# Designing a minibinder for MraZ

A phenylalanine on a loop marks one side of this site on MraZ, a transcriptional regulator from Mycoplasmatota. Nearby, the target's helices present aromatic and aliphatic side chains, bordered by polar ones.

Target sequence: MFGLVERKLDDKKRIILPSSLRDGLGSCFYLTLGFDGNAELRSKAEFEKYTSFIENLNMFDRNSRILRREILGKAVEIVLDSQARFIVPKNILDALSIQKEVVFIPVGSSVELWSKEKYDEYNSSYGADEIANIAQSLSGGNK

Starting minibinder, 64 residues: GLSLIEEFEEFLLSIKRQAGELLDLSMAYLIALIFAKYNPGFKPTREEFLAAYERVRERYEAEQ

Modelled complex:
Amino acid sequence: MFGLVERKLDDKKRIILPSSLRDGLGSCFYLTLGFDGNAELRSKAEFEKYTSFIENLNMFDRNSRILRREILGKAVEIVLDSQARFIVPKNILDALSIQKEVVFIPVGSSVELWSKEKYDEYNSSYGADEIANIAQSLSGGNK
Amino acid sequence: GLSLIEEFEEFLLSIKRQAGELLDLSMAYLIALIFAKYNPGFKPTREEFLAAYERVRERYEAEQ
């Protein structure tokens, strides 16, 4: 229904997956780094759709091998434990600037994961000026 | 030799030819981040990136 759910890391750097998200993601899902200093969680099926353009690439093409390595090789497989928790690897904690609190945001085919602090900062940066800049960019041509 | 933005365009077009409509703007941006990793001087502005993407789309469409 409403998407935003907050959670806290425990002392072993684990996060409980919100119960509302468990059916959609399953007990094994994928994490990729997003575009805004966040991450995206996808079920196995949604991850396969997201990466489908890679599956058809010619493996004799060097650019295709680079993309396969960087996208498929860098994705993180997440497996929930019996208490629906997952460990956040240190490199992910660092990349997302996660201190203690995180936010889960379902956005259709994926779930965004943010540090609470970065999410609040990102929201405040979408002030009137930023919204106006985005609108101007969209209306500057048939883009 | 080609500029880095022109090299990015060739990289992106080579993938677009294989992926067709599956390669959209979001995927092009991901590819740009990867390209920048391998080409440290590649630092396009948002506007330069969008223009490069549009040129690649136009070249691809012209080939269809």

Every structure and outcome here is a computed prediction rather than a measurement, and real binding may differ.

Residues written with a letter and number, such as that phenylalanine, F35, always belong to the target; the binder's are called positions. Initially, the binder's first helix lies against F53, L57, N63 and L67, and its second spans F35, Y50 and the stretch from I66 to I71. Each round edits the template, the best design so far.

## The face around F53 and L67

Round 1. Position 22, in a loop, touches F53; position 37 forms a salt bridge with E70 near the like-charged K74; position 46 grazes S137. What follows from L to I at position 22, K to A at 37 and R to T at 46?

Prediction: The variant scores level with the template, which stays. Isoleucine touches S52 and F53, while the other edited positions lose contact. Losing the salt bridge may be offset by relief from K74.

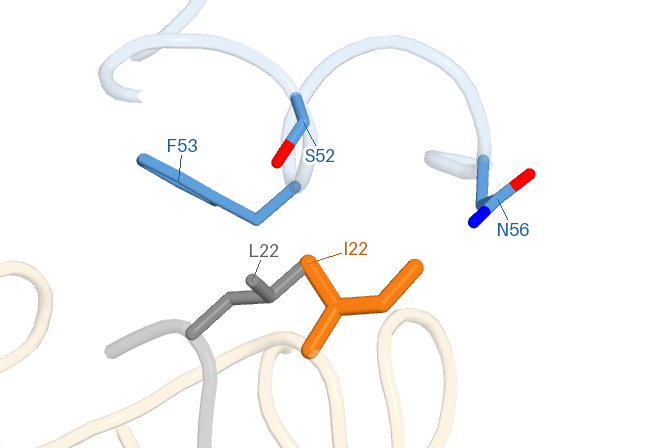
L to I at position 22 beside S52, F53 and N56, with the old side chain gray, the new one orange and target residues blue. Each close-up shows one of several predicted models, with close polar atoms joined by dashes; the description keeps to bonds found in a majority of the models.

Round 2. Positions 22, 29 and 31 rest on F53, F35 and L67, respectively. How does the binder fare with L to Q at position 22, Y to F at 29 and I to D at 31?

Prediction: Predicted affinity falls, and no reliable placement emerges. A carboxylate against hydrophobic L67 is a plausible cause, though the edits are not separated.

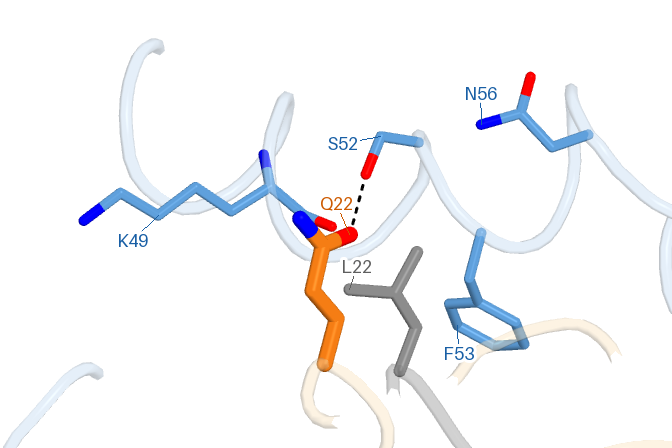
L to Q at position 22, near K49, S52, F53 and N56.

Round 3. Position 15 nestles among F53, L57, N63 and L67, position 22 meets F53, and position 50 has no lasting contact. What about I to L at position 15, L to Q at 22 and L to D at 50?

Prediction: Predicted affinity holds steady, and the template is kept. The binder shifts: leucine retains only L67, the new glutamine hydrogen-bonds to S52, and position 18 loses its bond to the N58 backbone. Gains and losses may cancel.

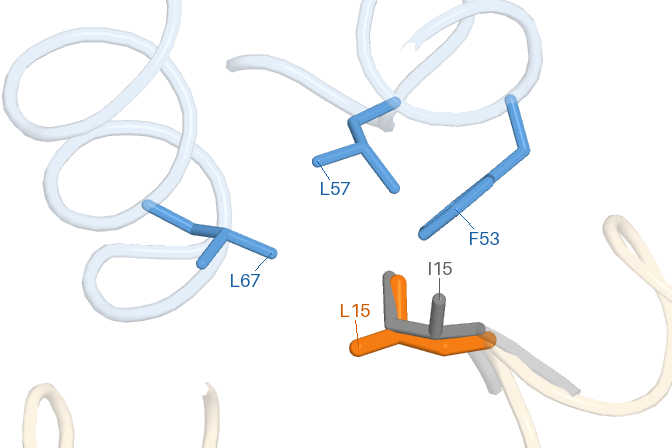
I to L at position 15 among F53, L57 and L67, with the old binder overlaid on the new pose.

Round 4. Position 19 touches F53, position 27 touches Y50 and F53, and position 38 lies against I66 while hydrogen-bonding to E70. What comes of A to F at position 19, M to Y at 27 and Y to R at 38?

Prediction: This combination scores below the template and cannot be docked with confidence. The bulkier aromatic side chains may crowd F53.

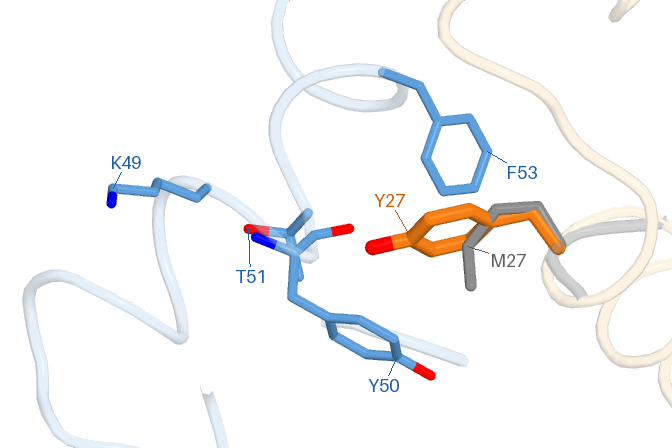
M to Y at position 27 near Y50 and F53, with the variant overlaid on the earlier pose.

Round 5. Position 50, on the third helix, has no regular partner on the target. Does L to A at position 50 matter?

Prediction: The design scores about the same, so the template stands. Alanine makes no lasting contact either, suggesting that this side chain matters little in the present pose.

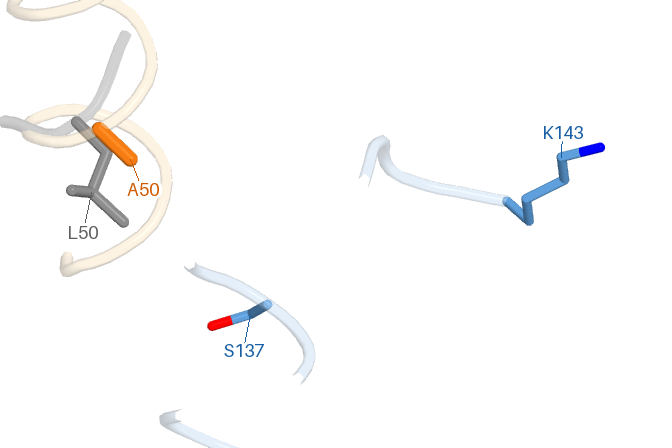
L to A at position 50, shown with S137 and K143.

Round 6. Position 15 contacts F53, L57, N63 and L67; position 27, Y50 and F53; position 34, L67, E70 and I71. What happens with I to V at position 15, M to I at 27 and I to V at 34?

Prediction: Predicted binding is essentially unchanged, and the edits are not kept. Position 15 gives up N63 and L67 and position 34 gives up I71, while position 27 keeps its partners and position 30 gains Y50. The face seems tolerant of modest aliphatic swaps.

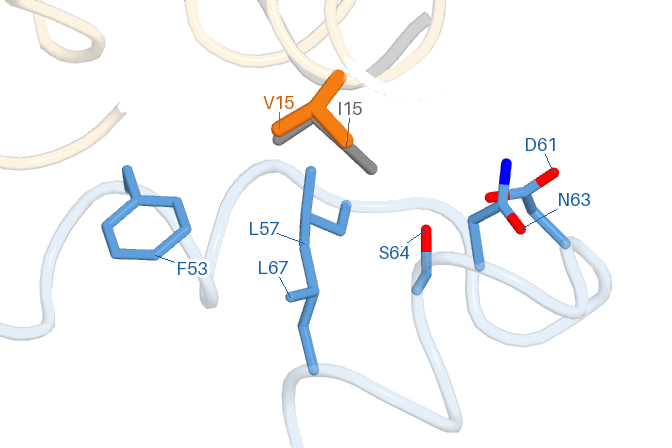
I to V at position 15, amid F53, L57, N63 and L67.

Round 7. The loop leucine leans on F53. What does L to Y at position 22 do alone?

Prediction: It scores on a par with the template, which remains. In a shifted pose, tyrosine reaches K49 and Y50, position 24 hydrogen-bonds to Y50 and position 25 meets F35. Positions 15, 18 and 30 release L57, N58 and F35, apparently an even trade.

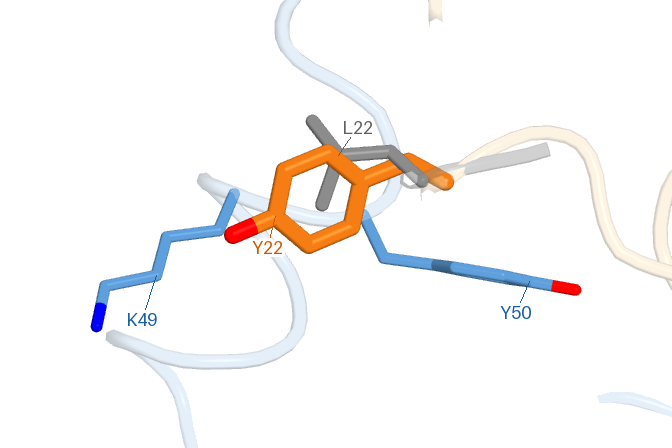
L to Y at position 22 beside K49 and Y50, with the old binder overlaid on the new pose.

## The F35 loop and its neighbouring strand

Round 8. Position 11 covers N63 and L67, position 19 meets F53, and position 29 meets F35. What results from F to S at position 11, A to G at 19 and Y to H at 29?

Prediction: The edits are predicted to impair binding, leaving the pose uncertain. Lost hydrophobic surface and a helix-loosening glycine could both contribute.

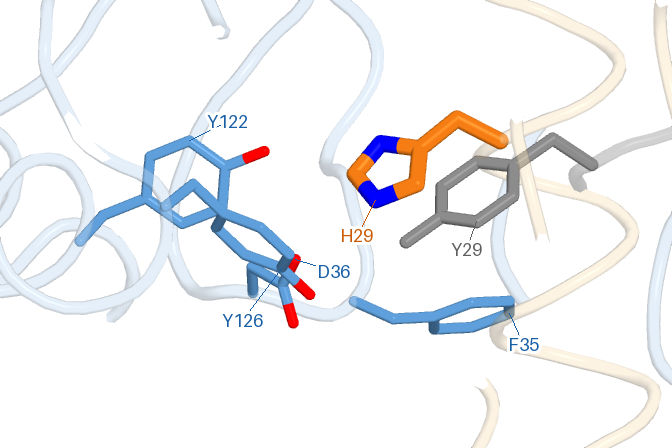
Y to H at position 29, near F35 and D36.

Round 9. Leucine at position 30 sits against F35 and I71. What is the effect of L to Q at position 30?

Prediction: Predicted affinity rises sharply, and this becomes the template. Glutamine rests on T32 and hydrogen-bonds to the backbone of the target's L33. The binder resettles: position 22 leaves F53, position 19 gains a backbone hydrogen bond to N56, and position 26 bonds to E40 and Y50. An amide can satisfy a strand's backbone as leucine cannot, which probably anchors the new pose.

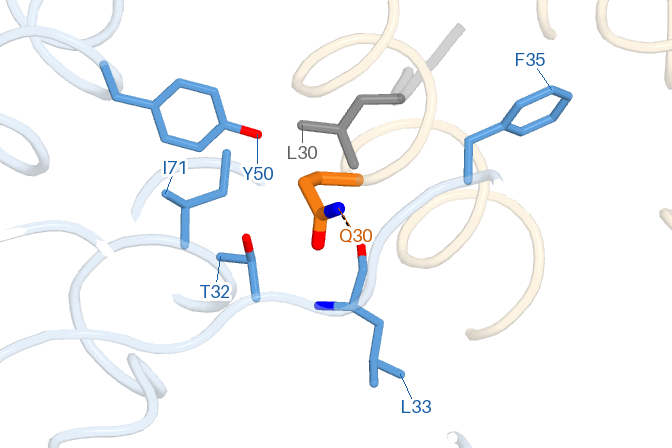
L to Q at position 30, with the target's T32, L33, F35 and I71.

Round 10. Positions 16 and 22 lack steady contacts, and position 33 only brushes the target's L33. What about K to M at position 16, L to E at 22 and L to R at 33?

Prediction: The variant scores far above the template and replaces it. Arginine settles against L33, position 31 slips from L67, and positions 16 and 22 remain unengaged. These small contact changes do not explain so large a gain, and no single edit can be credited.

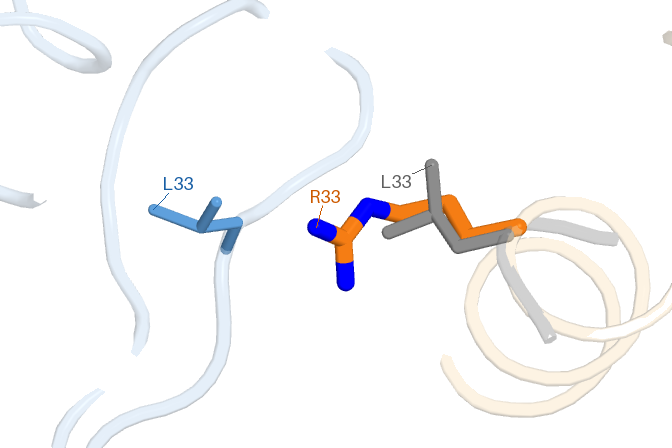
L to R at binder position 33, beside the target's L33.

## The rim of the site

Round 11. Position 18 lies on L57 and hydrogen-bonds to D61, S64 and the N58 backbone. Position 31 skims F53 and L67, while position 46 now rests on F35, bonds to its backbone and forms a salt bridge with D36. What follows from Q to L at position 18, I to L at 31 and R to M at 46?

Prediction: Predicted affinity falls steeply, with no dependable pose. Leucine and methionine cannot reproduce the polar bonds at positions 18 and 46, a likely reason.

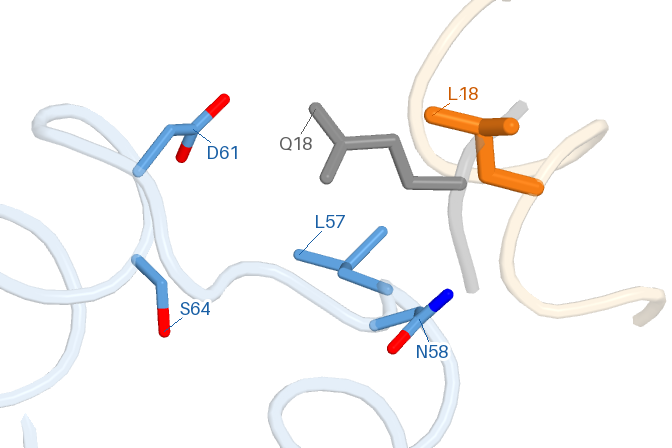
Q to L at position 18, facing L57, N58, D61 and S64.

Round 12. Position 11 touches N63 and L67, position 21 touches F53, and position 46 holds F35 and D36. How do F to W at position 11, E to D at 21 and R to Y at 46 fare?

Prediction: They score far below the template, and the binder's placement is unresolved. Tryptophan may be too large, and tyrosine offers D36 no opposite charge.

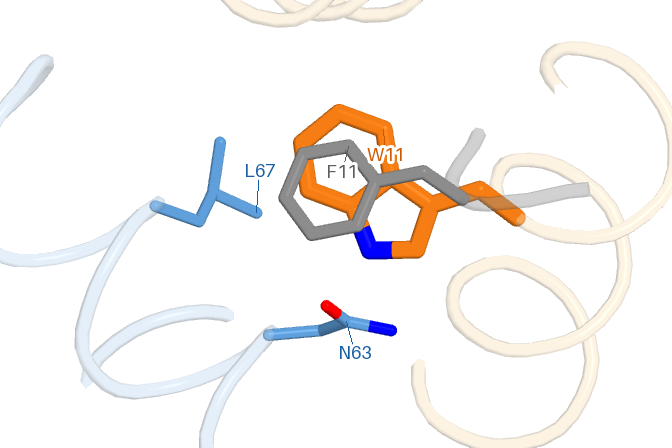
F to W at position 11, next to N63 and L67.

Round 13. Serine at position 26 tucks against Y50 and hydrogen-bonds to E40, R42 and Y50. What does S to D at position 26 do?

Prediction: This edit alone is predicted to impair binding severely. Aspartate merely grazes Y50, the serine's bonds vanish, and the binder shifts, separating position 18 from D61. New packing on L57 and F35 does not compensate. Although R42 is positive, E40 probably repels the carboxylate in a space suited to a small hydroxyl.

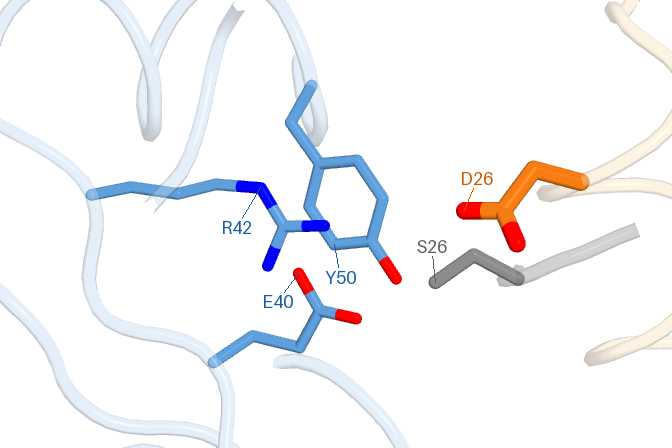
S to D at position 26, among E40, R42 and Y50.

Round 14. Position 23 rests on F53, position 31 lightly contacts F53 and L67, and position 46 engages F35 and D36. What comes of L to Y at position 23, I to F at 31 and R to N at 46?

Prediction: The design scores far below the template, without a trustworthy pose. The rings may crowd F53, and short, neutral asparagine cannot replace the salt bridge.

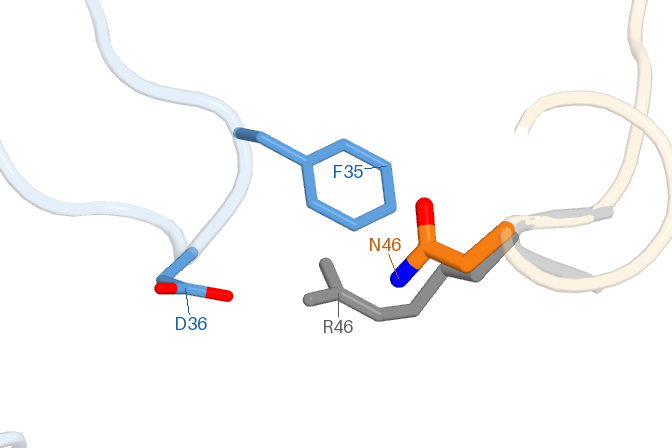
R to N at position 46 near F35 and D36, with the variant overlaid on the earlier pose.

## The helical face and its flanks

Round 15. Position 15 touches F53 and L67, while positions 7 and 47 have no stable partners. What happens with E to Q at position 7, I to T at 15 and E to R at 47?

Prediction: Predicted affinity rises, and all three edits enter the template. Threonine, branched like isoleucine, keeps F53 and L67; position 31 regains L67 and position 27 leaves T51. The contacts give no clear explanation, though the binder's reduced negative charge might help.

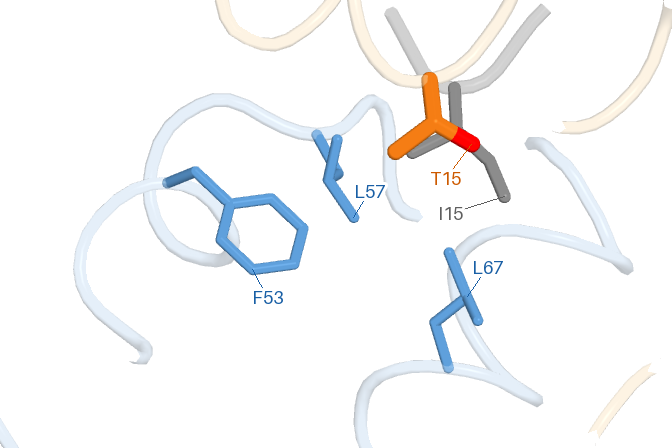
I to T at position 15, with F53, L57 and L67.

Round 16. Position 30 engages T32 and the L33 backbone; position 34, L67, E70 and I71; position 38, I66 and E70. What about Q to V at position 30, I to H at 34 and Y to W at 38?

Prediction: The set is predicted to impair binding greatly, and no convincing complex forms. Valine, like the original leucine, cannot make glutamine's hydrogen bond, and histidine may suit the aliphatic patch poorly.

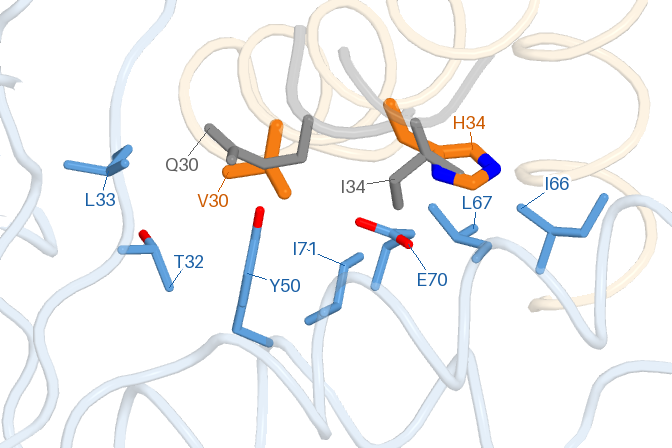
I to H at position 34 and Q to V at position 30, with the target's T32, L33, L67, E70 and I71.

Round 17. Position 18 touches L57 and bonds to N58, D61 and S64; position 24 grazes Y50; position 50 now rests on F35. What results from Q to I at position 18, D to F at 24 and L to E at 50?

Prediction: Predicted affinity falls a long way. Isoleucine keeps L57 but no hydrogen bonds, and neither other new side chain finds a partner. Position 26 also loses its bond to E40, and position 30 leaves T32. The missing amide is a likely cause, and position 50, tolerant earlier, may matter now that it reaches F35.

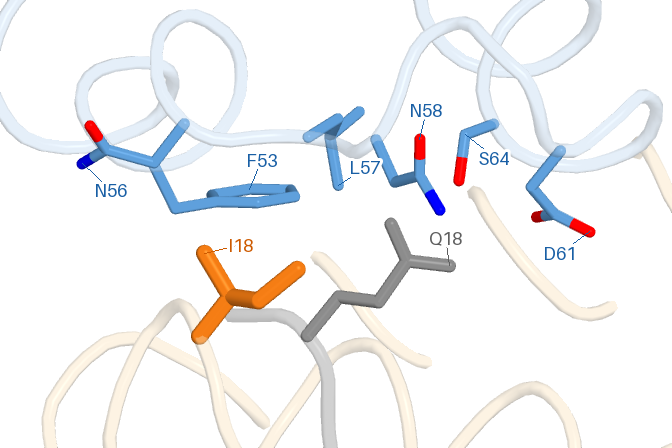
Q to I at position 18, near L57, N58, D61 and S64.

Round 18. Position 27 lies on Y50 and F53, positions 46 and 49 touch F35, and position 46 pairs with D36. How do M to R at position 27, R to K at 46 and F to H at 49 fare?

Prediction: They score far below the template, with the pose in doubt. Lysine preserves the charge, so suspicion falls on burying arginine among aromatic rings or loosening the packing around F35.

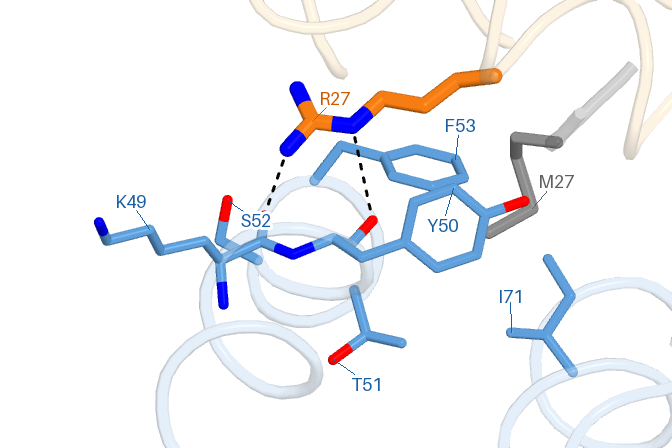
M to R at position 27, beside Y50, F53 and I71.

## The whole interface

The best design is the template from round 15, which scores far above the start and carries the edits of rounds 9, 10 and 15.

Final sequence: GLSLIEQFEEFLLSTMRQAGEELDLSMAYQIARIFAKYNPGFKPTRREFLAAYERVRERYEAEQ

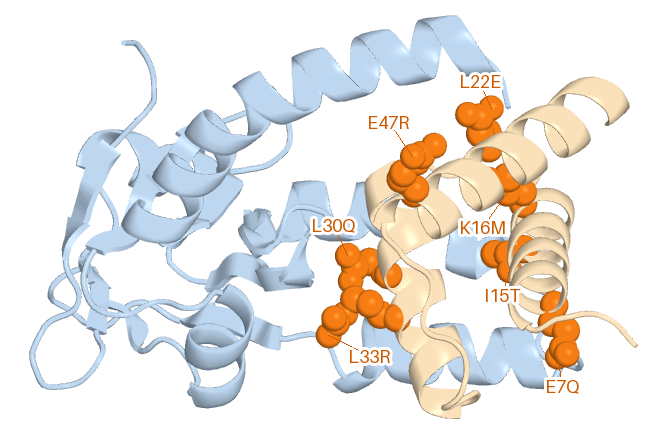
The final complex, with the target pale blue, the binder pale orange and side chains that differ from the start as orange spheres.

The predictions favor a largely hydrophobic centre over Y50, F53, L67 and I71: phenylalanine at position 11, alanine at 19, and medium-sized, uncharged side chains at 15, 23, 27, 31 and 34. Aromatics at 29 and 49 and leucine at 50 surround F35, while tyrosine at 38 bonds to E70.

Around that centre they favor well-matched polar groups. Single edits support glutamine at position 30 for the L33 backbone and serine at 26 for E40, R42 and Y50. Combined edits point less firmly to glutamine at 18, arginine at 46 for D36, and arginine at 33. The predictions argue against an acid at 26 and, more tentatively, against charges or bulky rings at 27 and 31 or the loss of the polar bonds at 18 and 46.